User: An antibody here must fit a patch of helices and loops where acidic and basic side chains sit among aromatic and aliphatic ones, pairing charges while covering nonpolar surface. The target is a Mor transcription activator domain-containing protein from Bacillota.

Target sequence: MPKSVSFAEIKPIIGEEAALRLIDKYADSQVYIPNKMPEFPNPETRNEYIRNLSYSGKSIQELAEQFDLSKGYIYKILAGKN

Starting antibody Fv: VH: QVQLQQWGAGLLKPSETLSLTCAVYGGSDDAIFRSWIRQPPGKGLEWIGEIEESGRANYNPSLKSRVTISVDTSKNQFSLKLSSVTAADTAVYYCARAEPLDDTLAIVNWGQGTLVTVSS VL: DVVMTQSPLSLPVTPGEPASISCRSSQSLLNSNGSNLLDWYLQKPGQSPQLLIYLASTRDSGVPDRFSGSGSGTDFTLKISRVEAEDVGVYYCMQNKHAPYTFGQGTKVEIK

Here is the predicted structure of the unmutated complex.
């Protein structure tokens, strides 16, 4: 089960310098820590990859399964060119 | 506002091919998926399969070798064919369409249902 | 296949009283975006199914406030705050995450 983790628990893992940069950039923020390194640096990059897979023949159903997203969300990615 | 009307033969003999057609009425049909679902008498619902506008289909593996869903965009219709029927295929068959609702594609409209009976 | 289990299978209710229907899935229906891909349908006597709730908790347009959905992961609940005569029928949950998409066995709600 995901749970809250204090910053005091994170700081020894990433070190003092990185901790200060997190505070400097993202003070008073929440972050989700995934169970593995994300394959994509941000959703925009993932979404572009999804669009390319669709162009090459992947169905909405296949993309939903592959990326663990709903068919409706995949549809929005494919329909939203902006 | 969108309505689905379905038709096809309701009485079949074993080994025949079930063939049903569904027409979509009432404004533009921007459905992303068109589906068929069946319900044996007195029992629950079973998803048969779906087809998206591109023509890509996804079928229940239990039926995949016998089922074809097709779309005729010029008539705003889609169809179900199920080959080699047996008594186990006796059911009410529903056509359905899914459209975007928030972050999902939900089945919003269902046809009136067609009882298909497979007899001796 | 994801197995959907409903309880109870039969639910006689007195008009004006609440009703509660449980739906459990054999696999989590929660996706990476935090959405639960679980829908609820009502099949009134002699009619086709109709959508009530999608994404576990969102009412479809035109569905009365007395219907509410809740739950996450593998455990979901549909509640009717005050059952009316028009609410009789068979309620189905359906998972919309993994093909083949599957329905619960149905819960028959009837007036006693």

How should I read the comparisons?

Reply: All structures and effects here are model predictions, untested by experiment. Each variant is compared with the reference, the best design so far. Numbering is sequential along each chain rather than by an antibody scheme.

User: Heavy-chain Leu105 rests against target Lys71 and Gly72. Would the Leu105→Ile variant lose grip?

Reply: No, its predicted grip stays the same. Isoleucine covers the same residues, though light-chain Asn33 loses contact with target Leu69. Leucine stays.

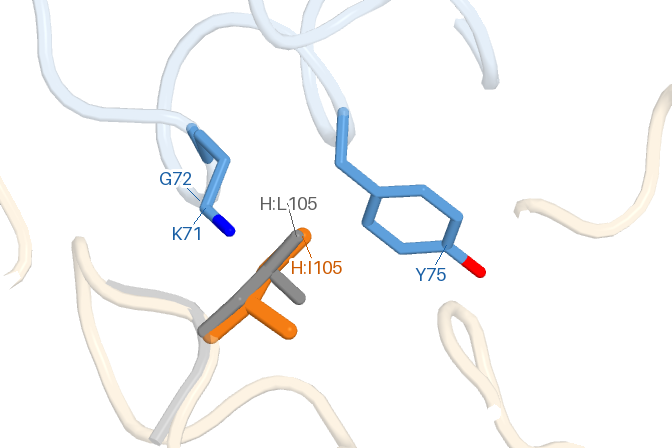
Heavy-chain Leu105→Ile beside target Lys71, Gly72 and Tyr75, with the old side chain gray, the new one orange and target residues blue. Here and below, any dashes link polar atoms that lie close in one sampled model; the description keeps to bonds found in a majority of the models.

User: Light-chain Leu37 lies against target Ser70. Could Leu37→Phe weaken the interaction?

Reply: Yes, weakening is predicted. No reliable binding arrangement emerges, so crowding by the larger ring is only a guess.

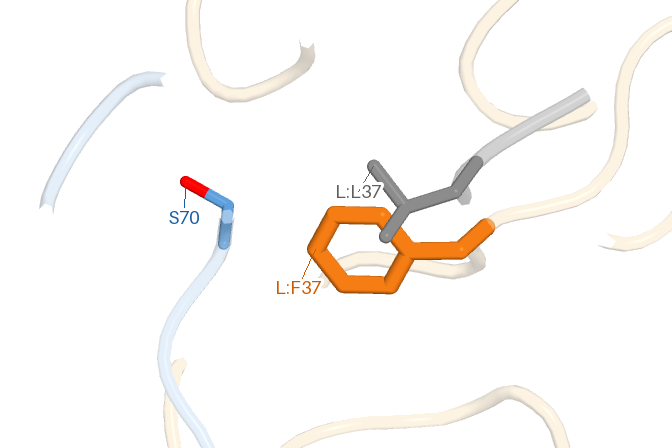
Light-chain Leu37→Phe near target Ser70.

User: Heavy-chain Arg56 lies along target Gly57, Lys58 and Ser59, hydrogen-bonding to the Gly57 backbone. Does Arg56→His improve or worsen binding?

Reply: It improves predicted binding and joins the reference. Histidine sits against Ser59, and heavy-chain Glu52 gains a hydrogen bond to the target's Gln61 backbone. A shorter, mostly neutral side chain may suit the neighborhood of positive Lys58.

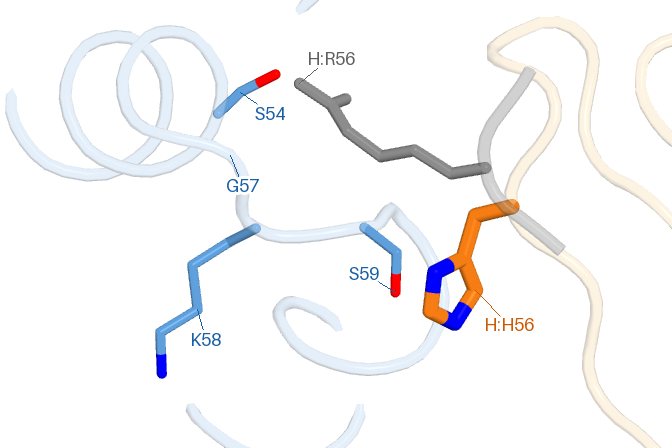
Heavy-chain Arg56→His with target Ser54, Gly57, Lys58 and Ser59.

User: On this reference, does replacing the leucine over target Lys71 and Gly72, heavy-chain Leu105→Ile, give a stronger partner?

Reply: No, a weaker one is predicted. Isoleucine keeps both contacts, while heavy-chain Asp103 stops leaning on target Tyr73. The contacts don't clearly explain why this substitution was neutral before.

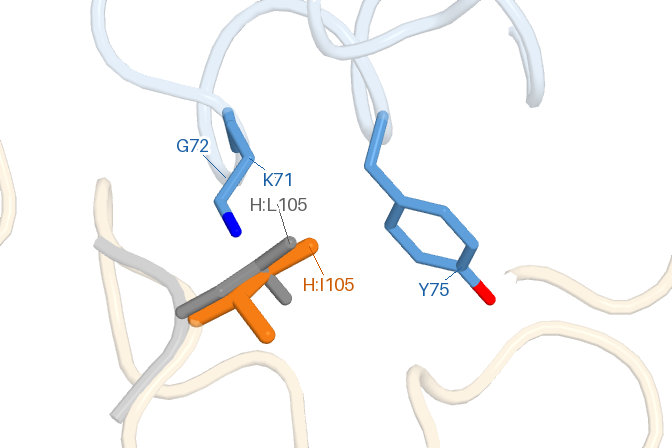
Heavy-chain Leu105→Ile near target Lys71, Gly72 and Tyr75.

User: Light-chain Ala99 grazes target Gln61 and Glu65. Is it correct that Ala99→Ser outperforms the reference?

Reply: Incorrect; predicted performance is on par. Serine is just as peripheral, its hydroxyl finding no steady partner. Alanine stays.

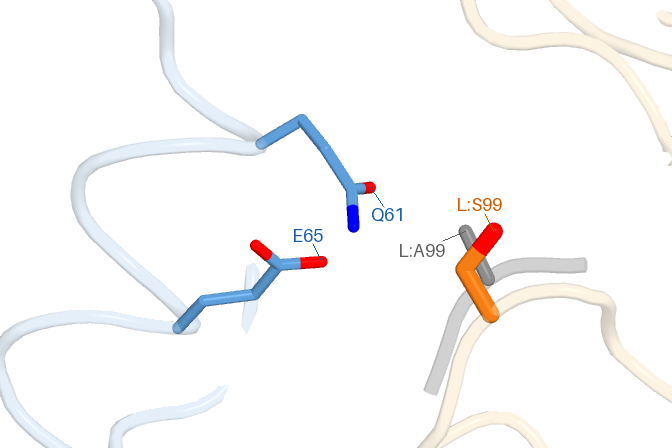
Light-chain Ala99→Ser beside target Gln61 and Glu65.

User: Heavy-chain Asp102 hydrogen-bonds through its backbone to target Lys76. Would Asp102→Glu loosen the grip?

Reply: No, the modelled grip is unchanged. Glutamate keeps that bond, which presumably depends little on side-chain length. Aspartate stays.

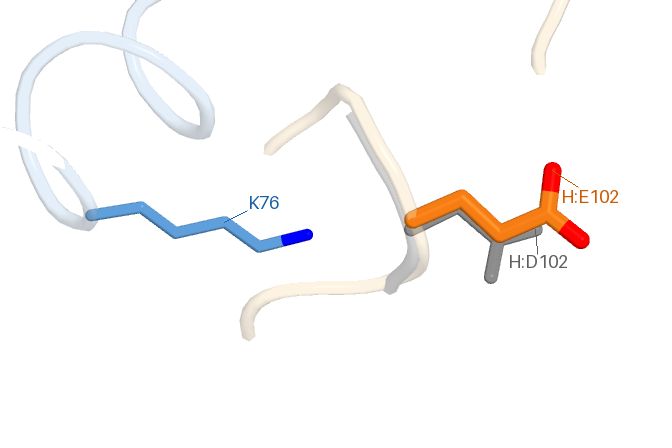
Heavy-chain Asp102→Glu near target Lys76.

User: Besides that Asp102 bond, heavy-chain Phe33 contacts target Ile60 and Lys71. Could heavy-chain Phe33→Tyr + Asp102→Arg weaken the interaction?

Reply: Yes, it is predicted to be far weaker, with no trustworthy docked structure. The hydroxyl might disturb nonpolar packing, or arginine might repel target Lys76; neither substitution can be blamed alone.

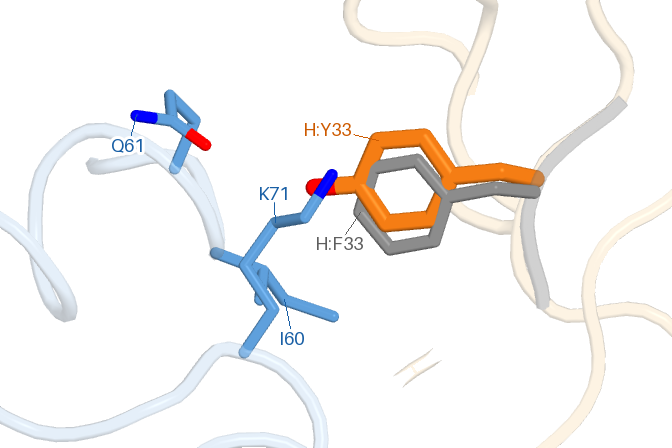
Heavy-chain Phe33→Tyr with target Ile60, Gln61 and Lys71.

User: Heavy-chain Glu50 forms a salt bridge with target Lys71. Does Glu50→Thr help or hurt?

Reply: Neither; it looks neutral in the model. Threonine makes no steady contact and heavy-chain Asn58 leaves target Gln61, but light-chain Asn96 gains hydrogen bonds to Lys71, perhaps compensating. Glutamate stays.

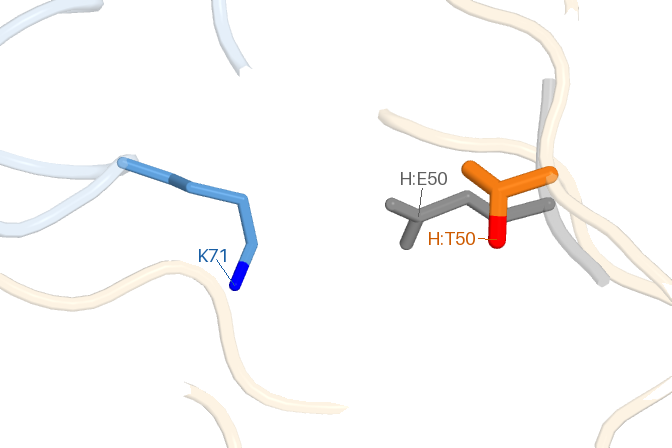
Heavy-chain Glu50→Thr near target Lys71.

User: Heavy-chain Thr104 brushes target Ser70 and Gly72, and light-chain Lys97 forms a salt bridge with target Asp68. Does Thr104→Tyr + Lys97→Asn make a stronger partner?

Reply: No, an equivalent one is predicted, and neither is kept. Tyrosine settles on Ser70, while asparagine hardly reaches Asp68. Heavy-chain Asp103 gains contacts with target Tyr73 and Lys76, but its neighbors Pro100 and Asp102 lose theirs. Gains and losses may cancel.

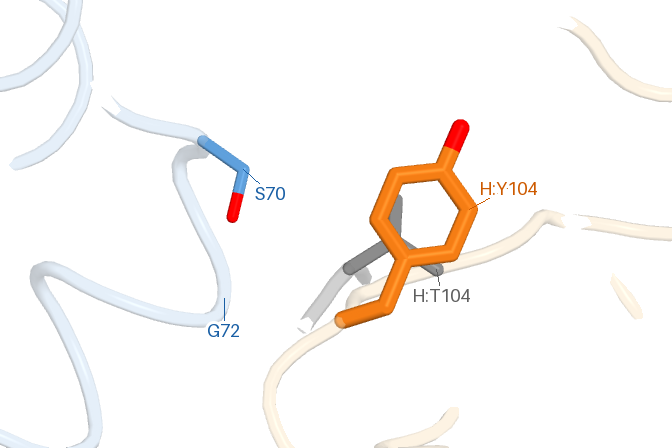
Heavy-chain Thr104→Tyr beside target Ser70 and Gly72.

User: Light-chain Asn33 touches target Leu69. Is it correct that Asn33→Gly beats the reference?

Reply: Incorrect; they are computed to be level. Glycine only skims target Asp68 and Leu69, and heavy-chain Asp103 loses its packing against target Tyr73. Asparagine stays, though it seems to contribute little.

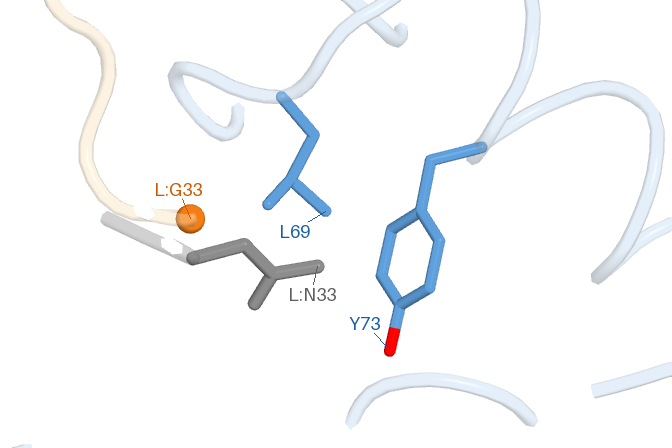
Light-chain Asn33→Gly near target Leu69 and Tyr73.

User: Heavy-chain Pro100 rests on target Tyr75. Would the Pro100→Gly variant lose grip?

Reply: Yes, its predicted grip loosens. Glycine makes no lasting contact, probably leaving the aromatic ring less covered and the loop more flexible.

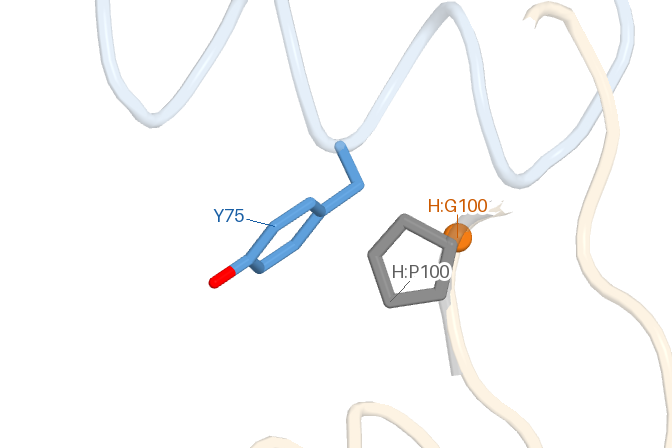
Heavy-chain Pro100→Gly beside target Tyr75.

User: Heavy-chain Asn58 lies against target Gln61. Could Asn58→Asp weaken the interaction?

Reply: Yes, the model suggests so. Aspartate scarcely touches Gln61, and heavy-chain Glu52 loses its bond to that residue's backbone. Another negative charge near Glu52 may be unwelcome.

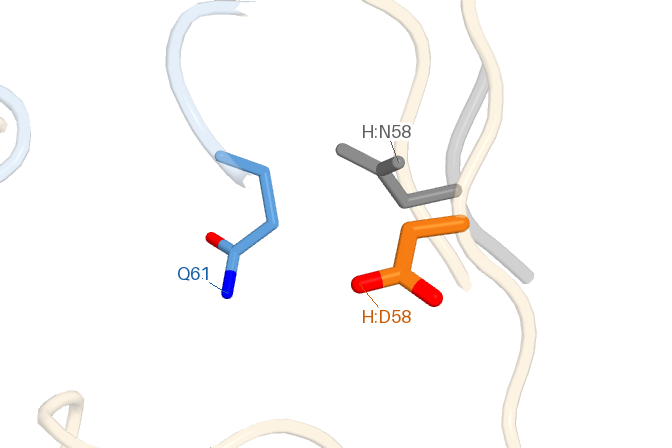
Heavy-chain Asn58→Asp near target Gln61.

User: Light-chain Lys97 pairs its charge with target Asp68. Does Lys97→Tyr improve or worsen binding?

Reply: It worsens predicted binding. Tyrosine touches and hydrogen-bonds to Asp68, but light-chain Asn31 loses its contact there and light-chain Ser32 its backbone-to-backbone bond. Since asparagine was tolerated in a paired substitution, the ring's bulk may matter alongside the lost charge.

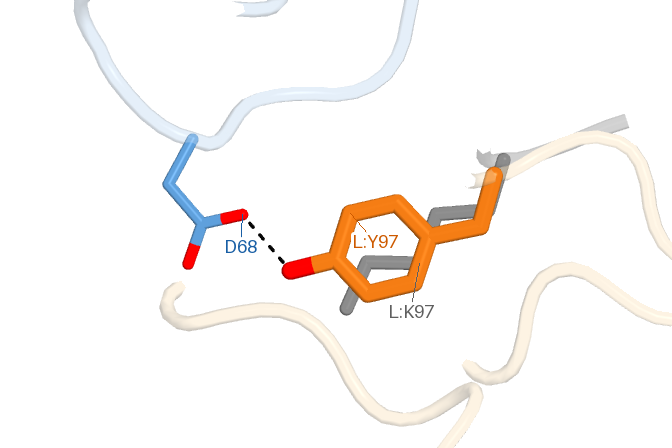
Light-chain Lys97→Tyr beside target Asp68.

User: Returning to light-chain Asn33, against target Leu69, does Asn33→Asp give a stronger partner?

Reply: No, a weaker one is expected. Aspartate keeps Leu69 and hydrogen-bonds to target Ser70. Light-chain Asn31 also reaches Leu69, while heavy-chain Asp103 slips off target Tyr73. That slip also occurs with glycine, so negative charge near target Asp68 is a likelier cause.

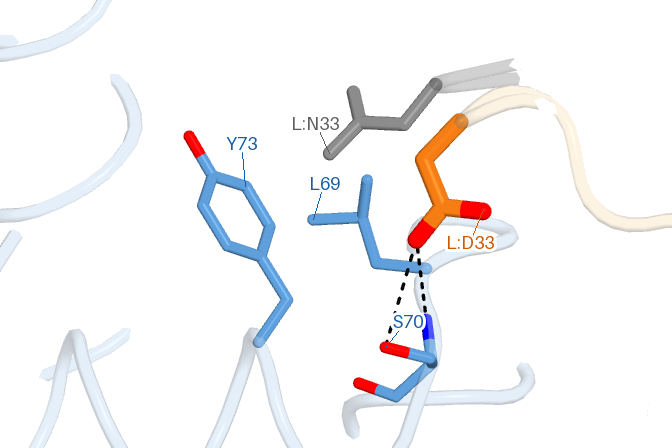
Light-chain Asn33→Asp with target Leu69, Ser70 and Tyr73.

User: Is it correct that Pro100→Leu, replacing the heavy-chain proline on target Tyr75, outperforms the reference?

Reply: Correct; it does in the prediction, and becomes the reference. Leucine spans target Gly72, Tyr75 and Lys76, and heavy-chain Asp103 trades packing on target Tyr73 for a backbone-to-backbone hydrogen bond. The trend from glycine through proline to leucine suggests this helix face rewards nonpolar coverage.

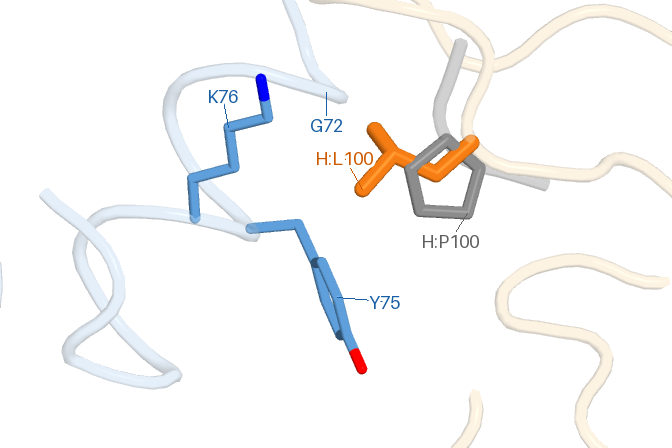
Heavy-chain Pro100→Leu with target Gly72, Tyr75 and Lys76.

User: Would Asn58→Leu, at the heavy-chain position touching target Gln61, lose grip?

Reply: Yes, its modelled grip loosens. Leucine still touches Gln61, so contacts don't explain it. With aspartate also worse, a neutral polar side chain seems preferred.

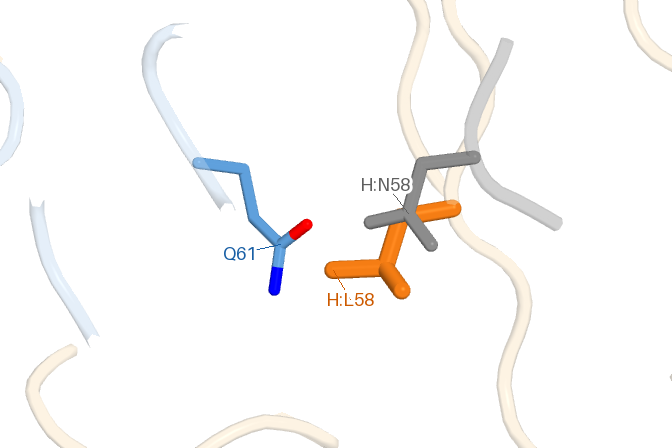
Heavy-chain Asn58→Leu beside target Gln61.

User: Light-chain Asn31 sits against target Asp68. Could Asn31→Leu weaken the interaction?

Reply: Yes, that is the prediction. Leucine spreads across target Asp68, Leu69 and Ser70, but light-chain Ser32 loses its packing and backbone-to-backbone bond with Asp68. Broader contact apparently cannot replace that close fit.

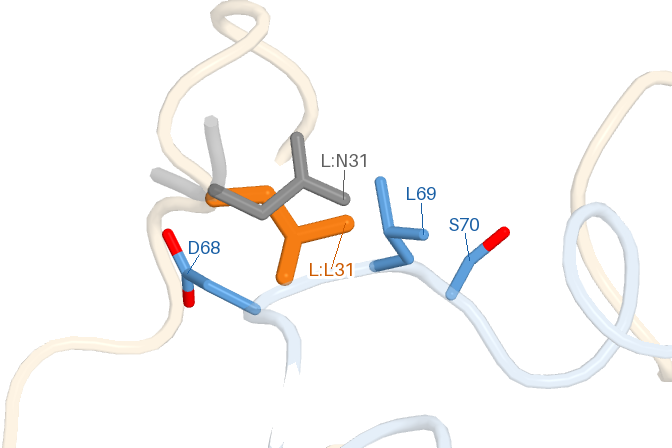
Light-chain Asn31→Leu with target Asp68, Leu69 and Ser70.

User: Heavy-chain Ala57 has no stable target contact, and light-chain His98 hydrogen-bonds to target Glu65. Does Ala57→Thr + His98→Arg improve or worsen binding?

Reply: It improves predicted binding, and both are kept. Threonine still makes no steady contact, while arginine lies against Glu65 and forms a salt bridge. That charge pairing is a plausible reason, but neither substitution is assessed alone.

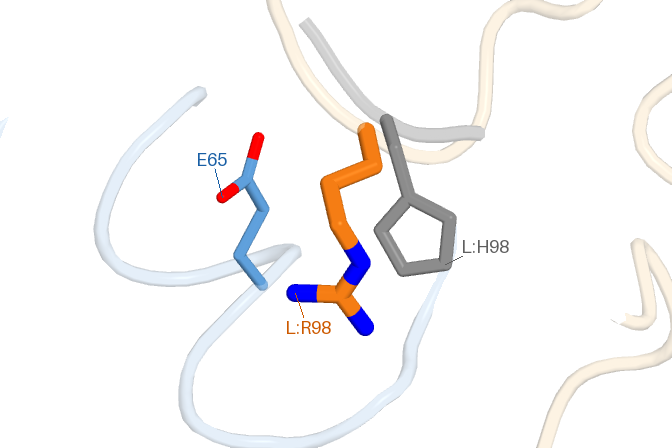
Light-chain His98→Arg beside target Glu65.

User: Which design is best overall?

Reply: The one combining heavy-chain Arg56→His + Ala57→Thr + Pro100→Leu with light-chain His98→Arg. It is predicted to bind far better than the start, with moderate confidence in the modelled interface.

Final sequences: VH: QVQLQQWGAGLLKPSETLSLTCAVYGGSDDAIFRSWIRQPPGKGLEWIGEIEESGHTNYNPSLKSRVTISVDTSKNQFSLKLSSVTAADTAVYYCARAELLDDTLAIVNWGQGTLVTVSS VL: DVVMTQSPLSLPVTPGEPASISCRSSQSLLNSNGSNLLDWYLQKPGQSPQLLIYLASTRDSGVPDRFSGSGSGTDFTLKISRVEAEDVGVYYCMQNKRAPYTFGQGTKVEIK

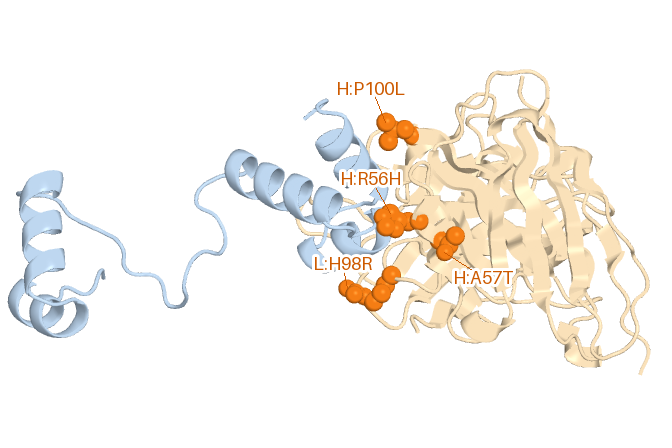
The whole final complex, with the target pale blue, the binder pale orange and side chains that differ from the start as orange spheres.

User: What does this target want from a binder?

Reply: The predictions favor nonpolar cover on the target helix running from Lys71 to Lys76: leucine at heavy-chain 100 and 105, with heavy-chain Ile32 on Tyr75 and Phe33 against Ile60 and Lys71. Nearby, heavy-chain Asp103 supplies backbone hydrogen bonds and a salt bridge to Lys76. Target Lys71 meets light-chain Tyr101 and heavy-chain Glu50, though that acid appears replaceable.

Along target Gly57 to Gln61, they favor heavy-chain His56 and neutral, polar Asn58, with heavy-chain Glu52 bonding to the backbone. The best design meets the acidic target residues Glu65 and Asp68 with light-chain Arg98 and Lys97, while compact light-chain Asn31 and Ser32 fit closely against Asp68.

The predictions disfavor aromatic bulk at light-chain 37 or 97, leucine at light-chain 31 or heavy-chain 58, aspartate at light-chain 33 or heavy-chain 58, glycine at heavy-chain 100, and heavy-chain Tyr33 combined with Arg102. Isoleucine at heavy-chain 105 is neutral at best. Added contacts seem to help only when the surrounding backbone hydrogen bonds survive.